# Designing a minibinder for a Sphingobacterium DUF4890 protein

A histidine, the second of an adjacent pair, sits in a long loop between helices of the target, a DUF4890 domain-containing protein from Sphingobacterium. The starting design, an 89-residue minibinder with two helices, lies against this loop and the helices on either side.

Target sequence, possibly one domain of the protein: MKKALITTAFTLLLSLSLFAQTKPKGIFLHHTKVMDALNMTPEQRTKIIEIRKATDVKVITEDASLSEAEKKKAMTAMYRKRTKEQHEVLTEEQLKKLKQMQADAKKEN

Starting binder: SLEEIIIVYTLQIIIVSRIIRIIRRRIRRLSRIISRLERRGSGSGERRRQRRIEKLEFIINDLNWILSKYQQLKAIIQKLLSITIQLAQ

A model of the two together, with the target as the first chain:
């Protein structure tokens, strides 16, 4: 029927529109390239890695007692905690440089 | 008819839901590989192991972006289905 074809075409166009968006490039503080770029001290590098391990979302994703909505909320909170704690390890100068790296990565995408 | 539109949206939701499950399964598999690599600790080949972990994390980041797009598509189709059902009543 003509309406089924139109409905299918509409959904395909929506799909193309969603995937045409630019994918943001990830910057991960525990990656050696990023740690080197920020001139992190050995103590800072250890703390960054430890915070990542302490804020692992695996325990949330594998918890069968949580609904999908509960998992999403808990993971969002965990990532916010990770970001807050890792940024507290960095100096103001390092944070300024990280912000610049994030801006440069968005521009290159 | 509105019933034909409802059937199409329902089928699309089923298909997109299967795609979402496949992507989640792949993310879980890659996450387990990272956990195995992290448990080996420091030693010979540590730099090579770290590079492999970093590559896998970039792949997971890409898959999470793709997953987000399919989740957005599913949410839009679900809203369209809900509206169409209301119009048919």
């Amino acid at each position: 029927m003509k309406k089924a074809l139109i409905t299918t075409a509409f959904t395909l166009l929506l799909s193309l529109s969603l995937f045409a968006q630019t994918k943001p490039k990830g910057i991960f503080l525990h990656h050696t390239k990023v740690m080197d770029a920020l001139n992190m001290t050995p103590e800072q590098r250890t703390k960054i890695i430890e915070i990542r391990k302490a804020t692992d979302v695996k325990v949330i994703t594998e918890d069968a007692s949580l609904s999908e909505a509960e998992k999403k909320k808990a993971m969002t909170a965990m990532y916010r905690k990770r970001t807050k704690e890792q940024h507290e390890v960095l100096t103001e100068e390092q944070l300024k440089k990280l912000k610049q790296m994030q801006a440069d990565a968005k521009k290159e995408n | 008819s509105l019933e034909e539109i409802i059937i199409v949206y329902t089928l699309q939701i089923i298909i997109v839901s299967r795609i979402i499950r496949i992507i989640r399964r792949r993310i879980r598999r890659l996450s387990r590989i990272i956990s195995r690599l992290e448990r080996r600790g420091s030693g010979s080949g540590e730099r090579r192991r770290q590079r492999r972990i970093e590559k896998l994390e970039f792949i997971i980041n890409d898959l999470n972006w793709i997953l987000s797009k399919y989740q957005q598509l599913k949410a839009i189709i679900q809203k369209l289905l809900s509206i169409t059902i209301q119009l048919a009543q």

All structures and outcomes here are computed, with each mutation's effect inferred from a modelled interface and never measured. Each mutant is made from the best design so far, called the reference, and compared with it. Mutations are always in the binder.

## The target's loop and histidine pair

Do Trp65→Glu and Gln72→Met make this a weaker binder? Yes, a far weaker one is predicted. In the reference, Trp65 spreads across the target's Phe19, Gln21, Lys23 and Pro24, while Gln72 rests against its Leu18. The mutant cannot be placed confidently on the target. A glutamate probably cannot replace the broad indole ring, although the methionine may share the blame.

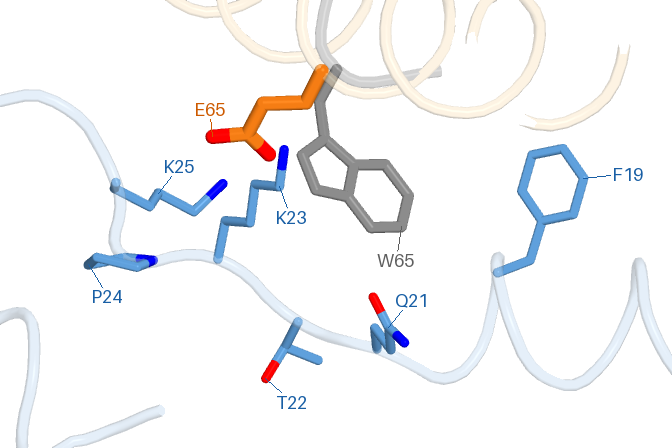
Trp65→Glu near the target's Phe19, Gln21, Lys23 and Pro24, with the old side chain gray, the new one orange and target residues blue. Dashes in these pictures mark polar contacts in a single prediction; the discussion ignores those that don't recur across predictions.

Do Val8→Gln and Glu57→Gln help or harm binding? They are predicted to harm it greatly, and no reliable complex emerges. Val8 normally fits against the target's Ala4 and Thr7. Glu57 hydrogen-bonds to the target's His30 and His31 and forms a salt bridge with its Arg52. Glutamine keeps glutamate's shape without its charge, so it may be a poorer partner for the histidines, but the lost nonpolar contact at position 8 could also matter.

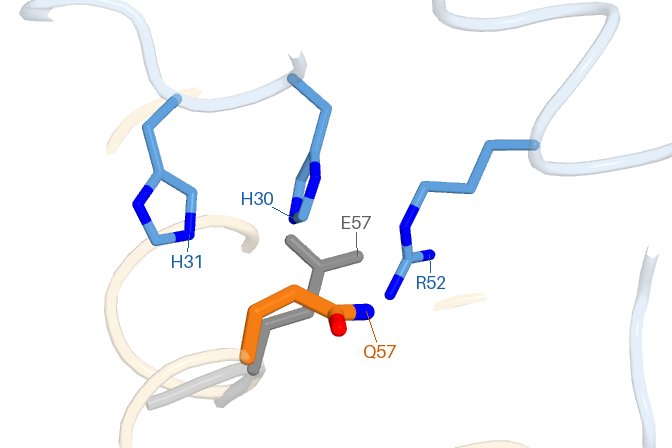
Glu57→Gln beside the target's His30, His31 and Arg52.

Do Glu54→Trp, Tyr70→Glu and Gln72→Glu strengthen, weaken or preserve binding? They weaken it, by this estimate. Glu54 lies against the target's His31 and hydrogen-bonds to the backbone of its Thr32, while Tyr70 and Gln72 cover its Phe19 and Leu18. The mutant's placement is uncertain, but putting bulk in a polar site and charges beside greasy residues plausibly suits neither region.

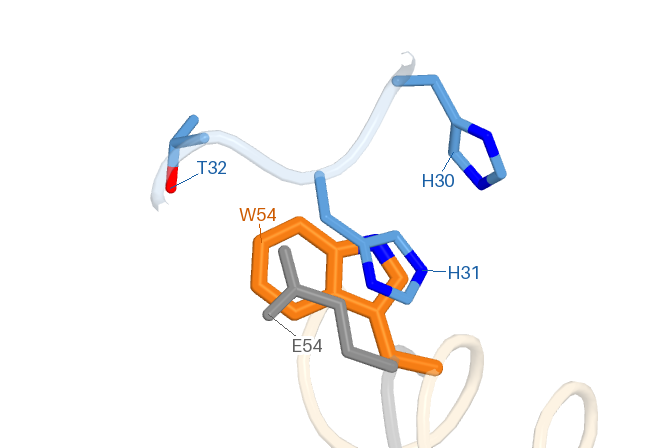
Glu54→Trp near the target's His30, His31 and Thr32.

Is the binder weaker with Tyr9→Gln and Asn61→Val? Yes, much weaker in the prediction, with no dependable binding position. Tyr9 normally leans on the target's Thr7, and Asn61 on the target's Phe28. Glutamine gives up the aromatic surface, while valine favors helices only weakly and cannot hydrogen-bond through its side chain. Either could be responsible.

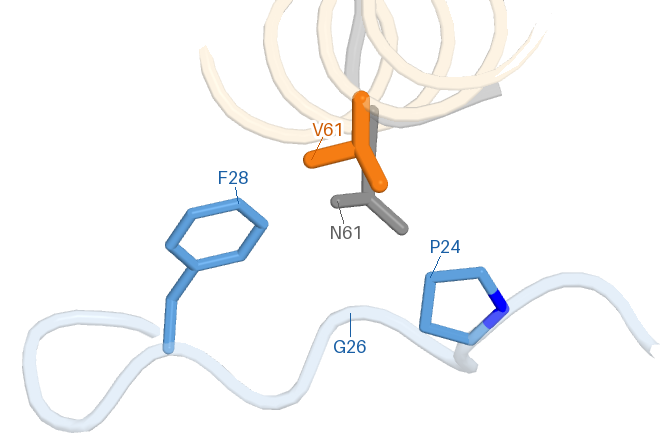
Asn61→Val beside the target's Pro24, Gly26 and Phe28.

Are Tyr9→Met, Glu54→Ile and Glu57→Gly helpful or harmful? They are very harmful to predicted binding, and the model settles on no arrangement. Both acids beside the target's histidines disappear, along with the ring against its Thr7. Neither isoleucine nor glycine can make the glutamates' hydrogen bonds, and glycine may also loosen the binder's second helix.

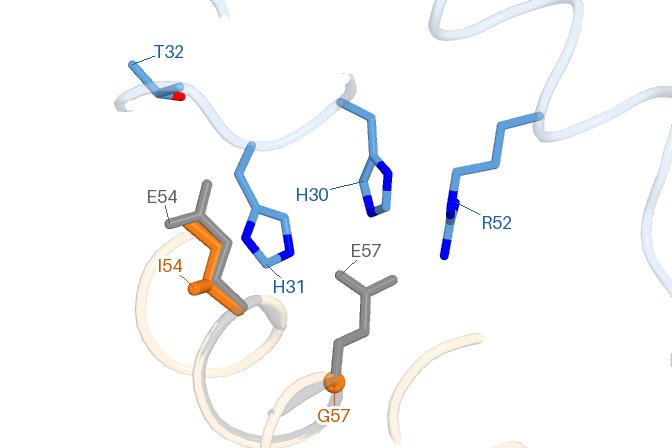
Glu57→Gly and Glu54→Ile near the target's His30, His31, Thr32 and Arg52, with the mutant laid onto the reference's pose.

## Charged edges and the target's first helix

What is the best estimate for Arg24→Ala, Glu38→Ala and Asn61→Gln? They roughly preserve predicted binding, and the reference stays. The alanines give up salt bridges to the target's Glu68 and Arg52, respectively. Gln61 still touches the target's Phe28 and adds a hydrogen bond to the backbone of its Gly26, and the binder's Glu57 now meets that phenylalanine too. Either the two bridges matter little or the new contacts compensate.

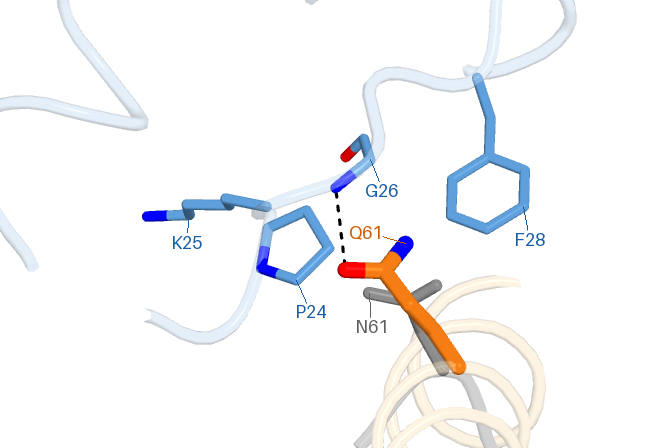
Asn61→Gln beside the target's Pro24, Lys25, Gly26 and Phe28.

Would Glu54→Leu, Trp65→Phe and Tyr70→Leu weaken the binder? Yes, severely, according to the model, which finds no convincing complex. Leucine cannot make Glu54's hydrogen bond to the target's Thr32. The other two mutations stay hydrophobic but shrink the side chains around the target's Phe19, so size and shape may matter there as well as greasiness.

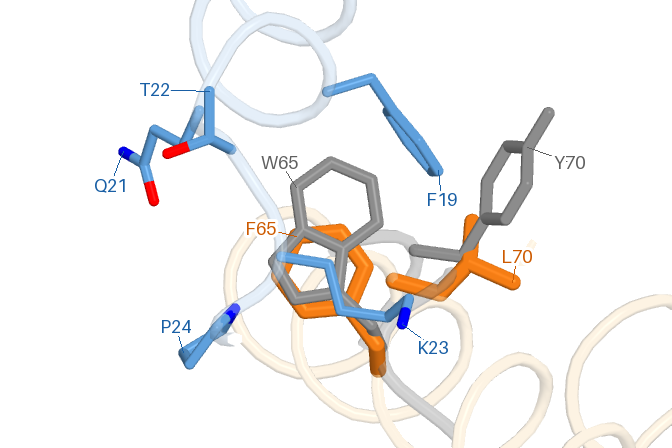
Trp65→Phe and Tyr70→Leu near the target's Phe19, Gln21, Lys23 and Pro24.

Does pairing Gln12→Ser with Glu57→Gln help or harm? It does heavy harm to computed binding and leaves the binder's position unresolved. Gln12 lies against the target's Thr11 and hydrogen-bonds to it, a reach that serine may lack. Glu57→Gln has now appeared in two much poorer mutants, which casts suspicion on it without isolating it.

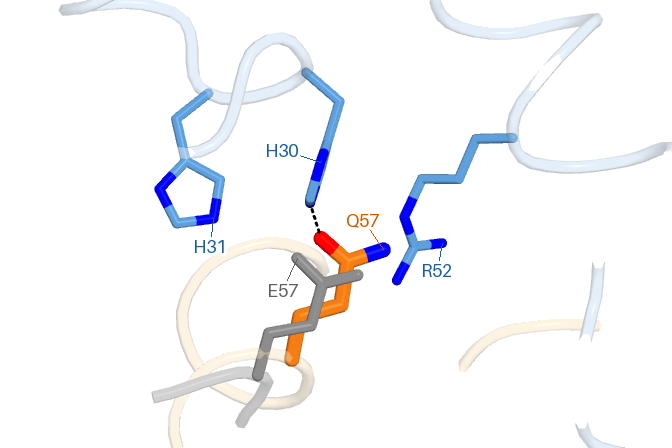
Glu57→Gln with the target's His30, His31 and Arg52.

Is binding strengthened, weakened or preserved by Ile5→Ala and Glu54→Asp? It is sharply weakened, by this estimate, with no trustworthy structure. Alanine offers less surface than Ile5 to the target's Lys3. Aspartate keeps the charge at position 54 but is one carbon shorter, so it may fall short of the backbone of the target's Thr32.

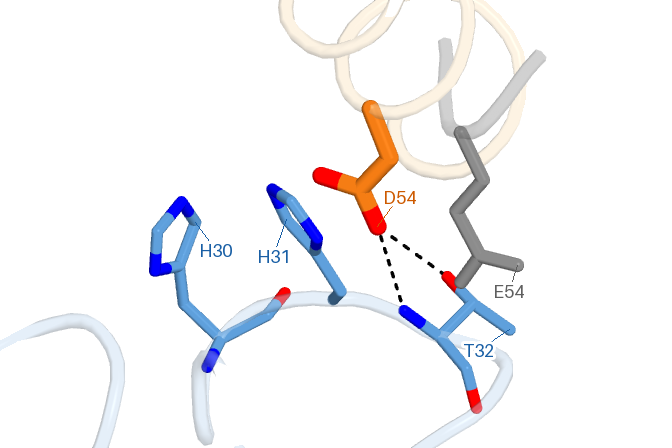
Glu54→Asp near the target's His30, His31 and Thr32.

Do Glu57→Asp and Leu67→Glu give a weaker binder? No, a stronger one is predicted, and it becomes the reference. Asp57 keeps the bonds to the target's His30, His31 and Arg52 and now nestles against its Phe28 and His31. Leu67 had no consistent partner, whereas Glu67 forms a salt bridge with the target's Lys72.

New hydrogen bonds also join the binder's Ser35 to the target's Asp56, and the binder's Gln50 and Asn61 to the target's backbone at His30 and Pro24. The shorter acid may let the loop sit closer, though the new bridge could equally explain the gain.

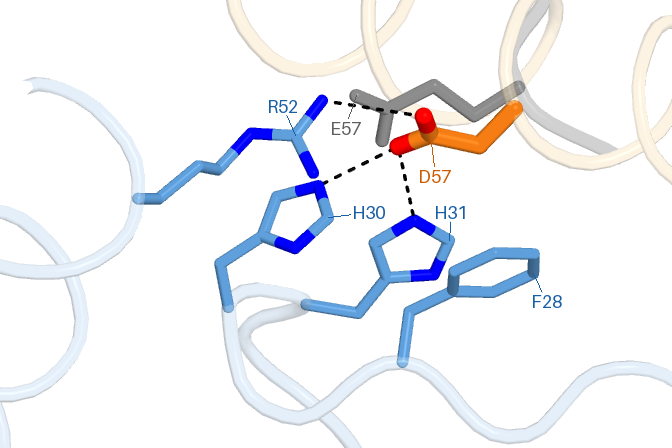
Glu57→Asp among the target's Phe28, His30, His31 and Arg52.

Do Gln12→His and Arg39→Gln help or harm? Neither, really: predicted binding is about the same, and they are not kept. His12 gives up the hydrogen bond to the target's Thr11 but lies against both that residue and the target's Thr8. Gln39 removes a positive charge near the target's Lys58 without finding a stable partner. Small gains and losses may cancel.

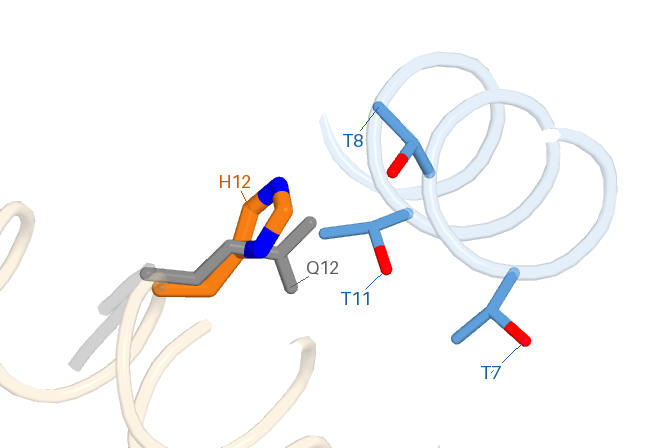
Gln12→His beside the target's Thr7, Thr8 and Thr11.

Do Lys69→Phe, Leu73→Phe and Ile77→Lys strengthen, weaken or preserve binding? They weaken it greatly, by this estimate. Phe69 keeps the lysine's contact with the target's Leu18 and Phe19 but loses its hydrogen bond to Gln21. Phe73 holds the target's Leu18 but leaves its Ser15, and Lys77 puts a charge where isoleucine met its Thr11. The binder's Val8 also loses contact with the target, and its Gln12 and Gln50 lose hydrogen bonds, suggesting that the new side chains disturb the wider fit.

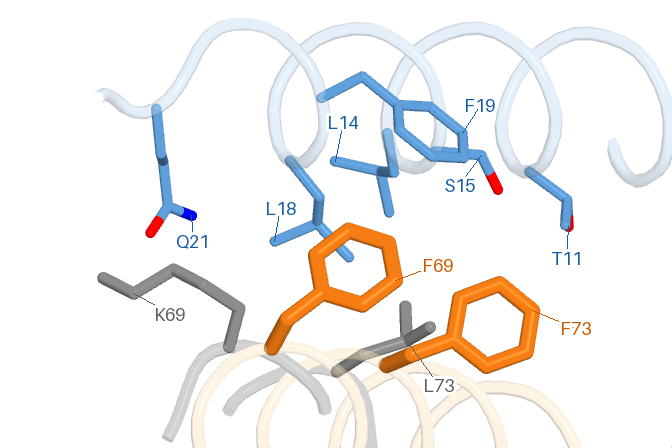
Lys69→Phe and Leu73→Phe along the target's Thr11, Ser15, Leu18, Phe19 and Gln21.

## The loop and the target's later helices

Is the binder weakened by Asp57→Trp and Asn61→Asp? Yes, the model predicts a far weaker binder and cannot dock it reliably. Tryptophan brings a large ring where a small acid bonded to the target's histidines. Aspartate lacks the amide hydrogens that Asn61 probably donates to the backbone of the target's Pro24, so both mutations may spoil the fit to the loop.

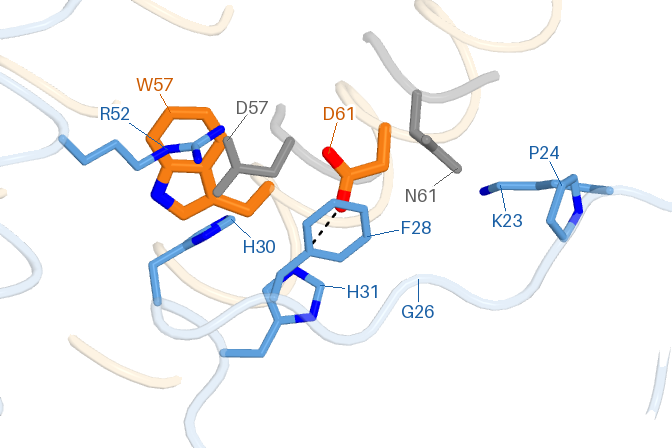
Asp57→Trp and Asn61→Asp near the target's Pro24, Phe28, His30, His31 and Arg52.

Do Asp62→Ser and Glu67→Leu help or harm? They harm predicted binding. Ser62 still touches the target's Lys23, but a hydrogen bond replaces the salt bridge. Leu67 loses the bridge to the target's Lys72 and finds no substitute. The binder's Trp65 gains contact with the target's Gln21, while its Gln50 and Ile66 lose their holds on the target's His30 and Phe19. At least one of these acids appears useful.

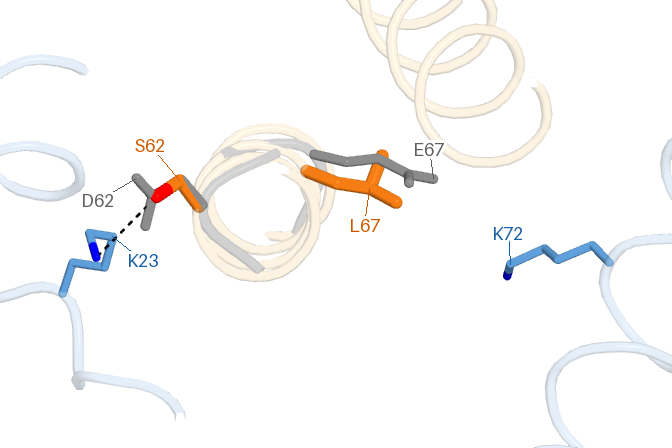
Asp62→Ser and Glu67→Leu with the target's Lys23 and Lys72.

How is binding expected to respond to Arg28→Phe, Arg36→Asp and Arg39→Gln? It strengthens, by this estimate, and all three enter the reference. The binder's Arg28 touched the target's Thr61 and formed a salt bridge with its Glu68. The new ring lies across the target's Thr61, Glu68, Lys71, Lys72 and Met75, and the binder's Arg25 now pairs with that glutamate.

Asp36 turns an idle position into a salt bridge with the target's Lys58, and Gln39 hydrogen-bonds to the target's Asp56 and the backbone of its Lys53. Asp57's bridge to the target's Arg52 disappears, so it seems dispensable. Broader packing and less positive charge plausibly suit this lysine-rich surface, although Arg39→Gln brought no net gain in its earlier pairing.

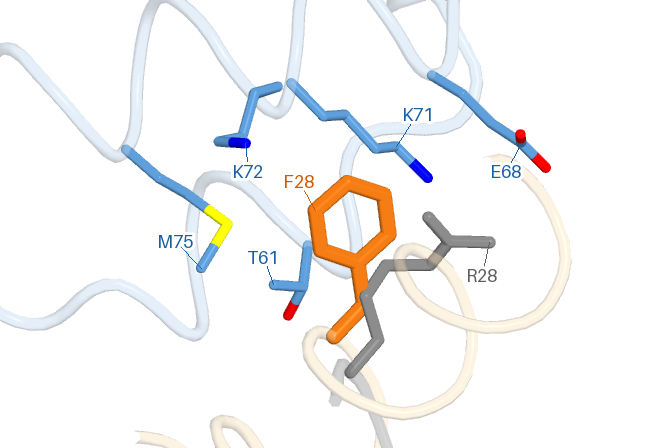
The binder's Arg28→Phe against the target's Thr61, Glu68, Lys71, Lys72 and Met75.

Do Glu54→Phe, Asp57→Asn and Lys69→Arg leave a weaker binder? Yes, a much weaker one is predicted, and its placement is unreliable. Both acids at the target's histidines are again removed, and a broader charged group replaces the lysine lying over the target's Leu18 and Phe19. Asparagine matches aspartate's size, so the result fits a need for charge at position 57 without proving it.

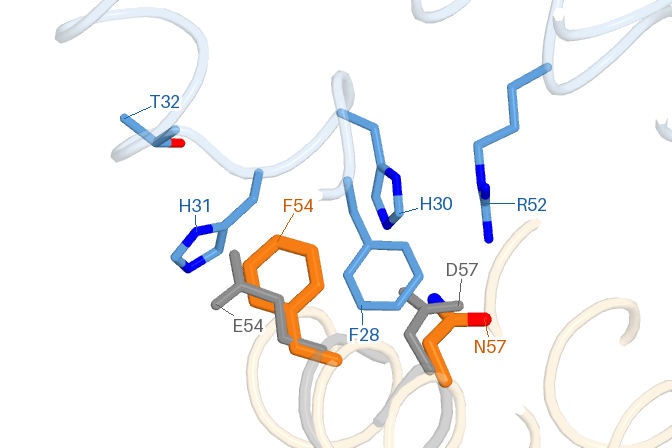
Asp57→Asn and Glu54→Phe near the target's Phe28, His30, His31, Thr32 and Arg52.

## Along the binder's first helix

Are Ile5→Val and Arg24→Leu a help or a harm? They help predicted binding, and this mutant becomes the reference. Val5 keeps the contact with the target's Lys3. Arg24 had come to lie against the target's Lys72, and leucine covers both that residue and the target's Glu68, probably meeting their carbon stems without a competing positive charge. The binder's Leu73 and Ile76 also reach the target's Leu14, while Asp36 lies less closely against its Lys58. Neither mutation can be credited alone.

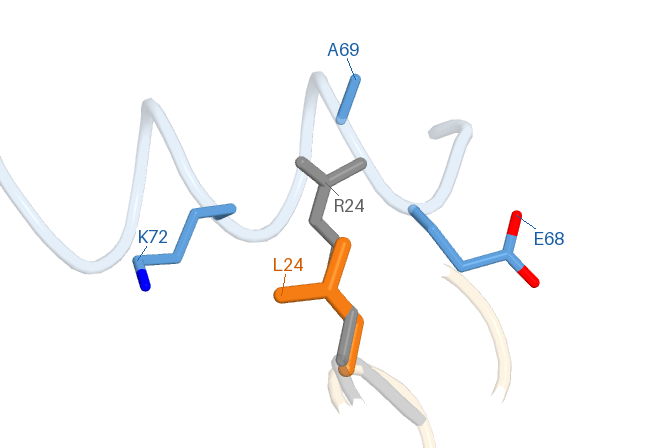
Arg24→Leu beside the target's Glu68, Ala69 and Lys72.

Do Gln12→Asn and Ser31→Ala strengthen, weaken or preserve binding? They weaken it drastically, by this estimate, and no clear complex forms. Asparagine, like serine, may be too short to reach the target's Thr11, which the larger histidine still touched. Ser31 only grazes the target's Val57, Thr61, Met75 and Tyr79, so its contacts explain little.

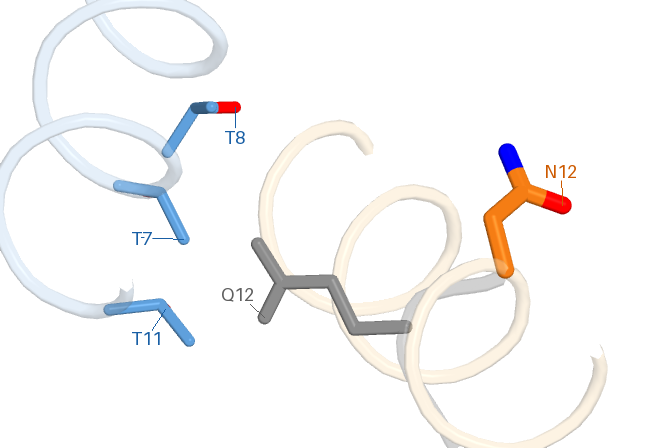
Gln12→Asn near the target's Thr7, Thr8 and Thr11, with the mutant laid onto the reference's pose.

Would Val5→Ser, Phe28→Ala and Asp62→Trp make a weaker binder? Yes, far weaker in the model. Ser5 trades contact with the target's Lys3 for a hydrogen bond to its Thr7. Ala28 touches only the target's Thr61, and Trp62 lies against its Lys23 without a salt bridge. The binder's Arg21 and Arg25 lose the target's Glu68, and its Lys69 leaves the target's Leu18. Asp57 regains its bridge to the target's Arg52, but this apparently cannot offset such scattered losses.

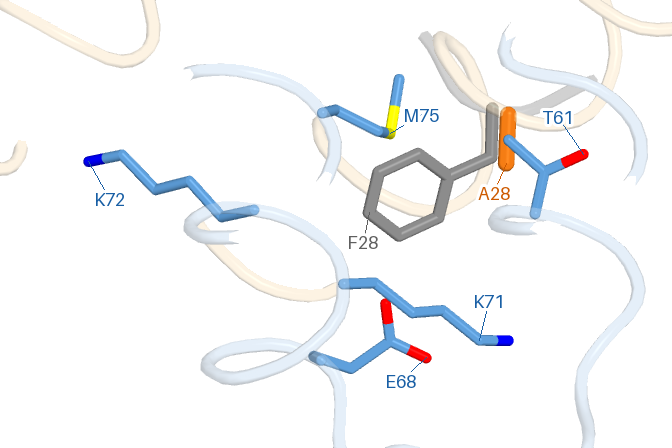
The binder's Phe28→Ala beside the target's Thr61, Glu68, Lys71, Lys72 and Met75.

## What this target wants

The best design carries Ile5→Val, Arg24→Leu, Arg28→Phe, Arg36→Asp, Arg39→Gln, Glu57→Asp and Leu67→Glu. It has a confidently modelled interface and is predicted to bind far better than the start.

Final binder: SLEEVIIVYTLQIIIVSRIIRIILRRIFRLSRIISDLEQRGSGSGERRRQRRIEKLDFIINDLNWIESKYQQLKAIIQKLLSITIQLAQ

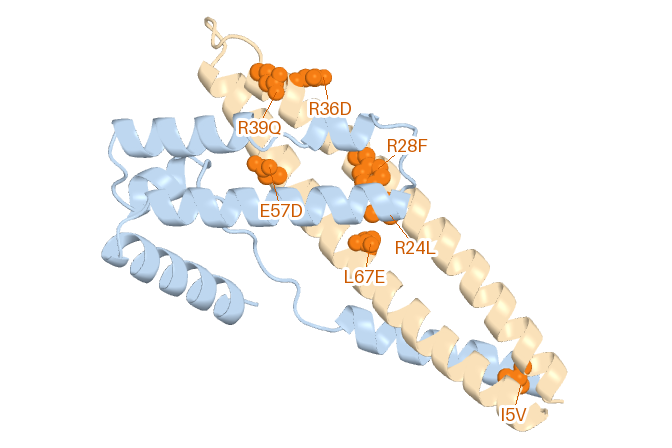
The final complex, with the target pale blue, the binder pale orange and side chains that differ from the start as orange spheres.

Every mutant combines mutations, so preferences at single positions remain inferences. At the target's His30 and His31, the predictions favor acids on the binder: glutamate at 54 and aspartate, or perhaps less strongly glutamate, at 57. An amide at binder position 61 suits the loop's backbone. Around the target's Leu18 and Phe19, they favor keeping the binder's Trp65, Lys69, Tyr70 and Leu73. Along the target's first helix, they favor branched nonpolar residues at binder positions 5, 8 and 77, tyrosine at 9, and glutamine or histidine at 12.

Against the target's later helices, the predictions favor leucine at binder position 24 and phenylalanine at 28. Acids at binder positions 36, 62 and 67 complement the target's Lys58, Lys23 and Lys72. The changes to avoid, by these predictions, are neutral or bulky replacements for the acids at the histidines, smaller side chains at binder positions 12, 28 and 65, and arginines crowded against the target's lysines.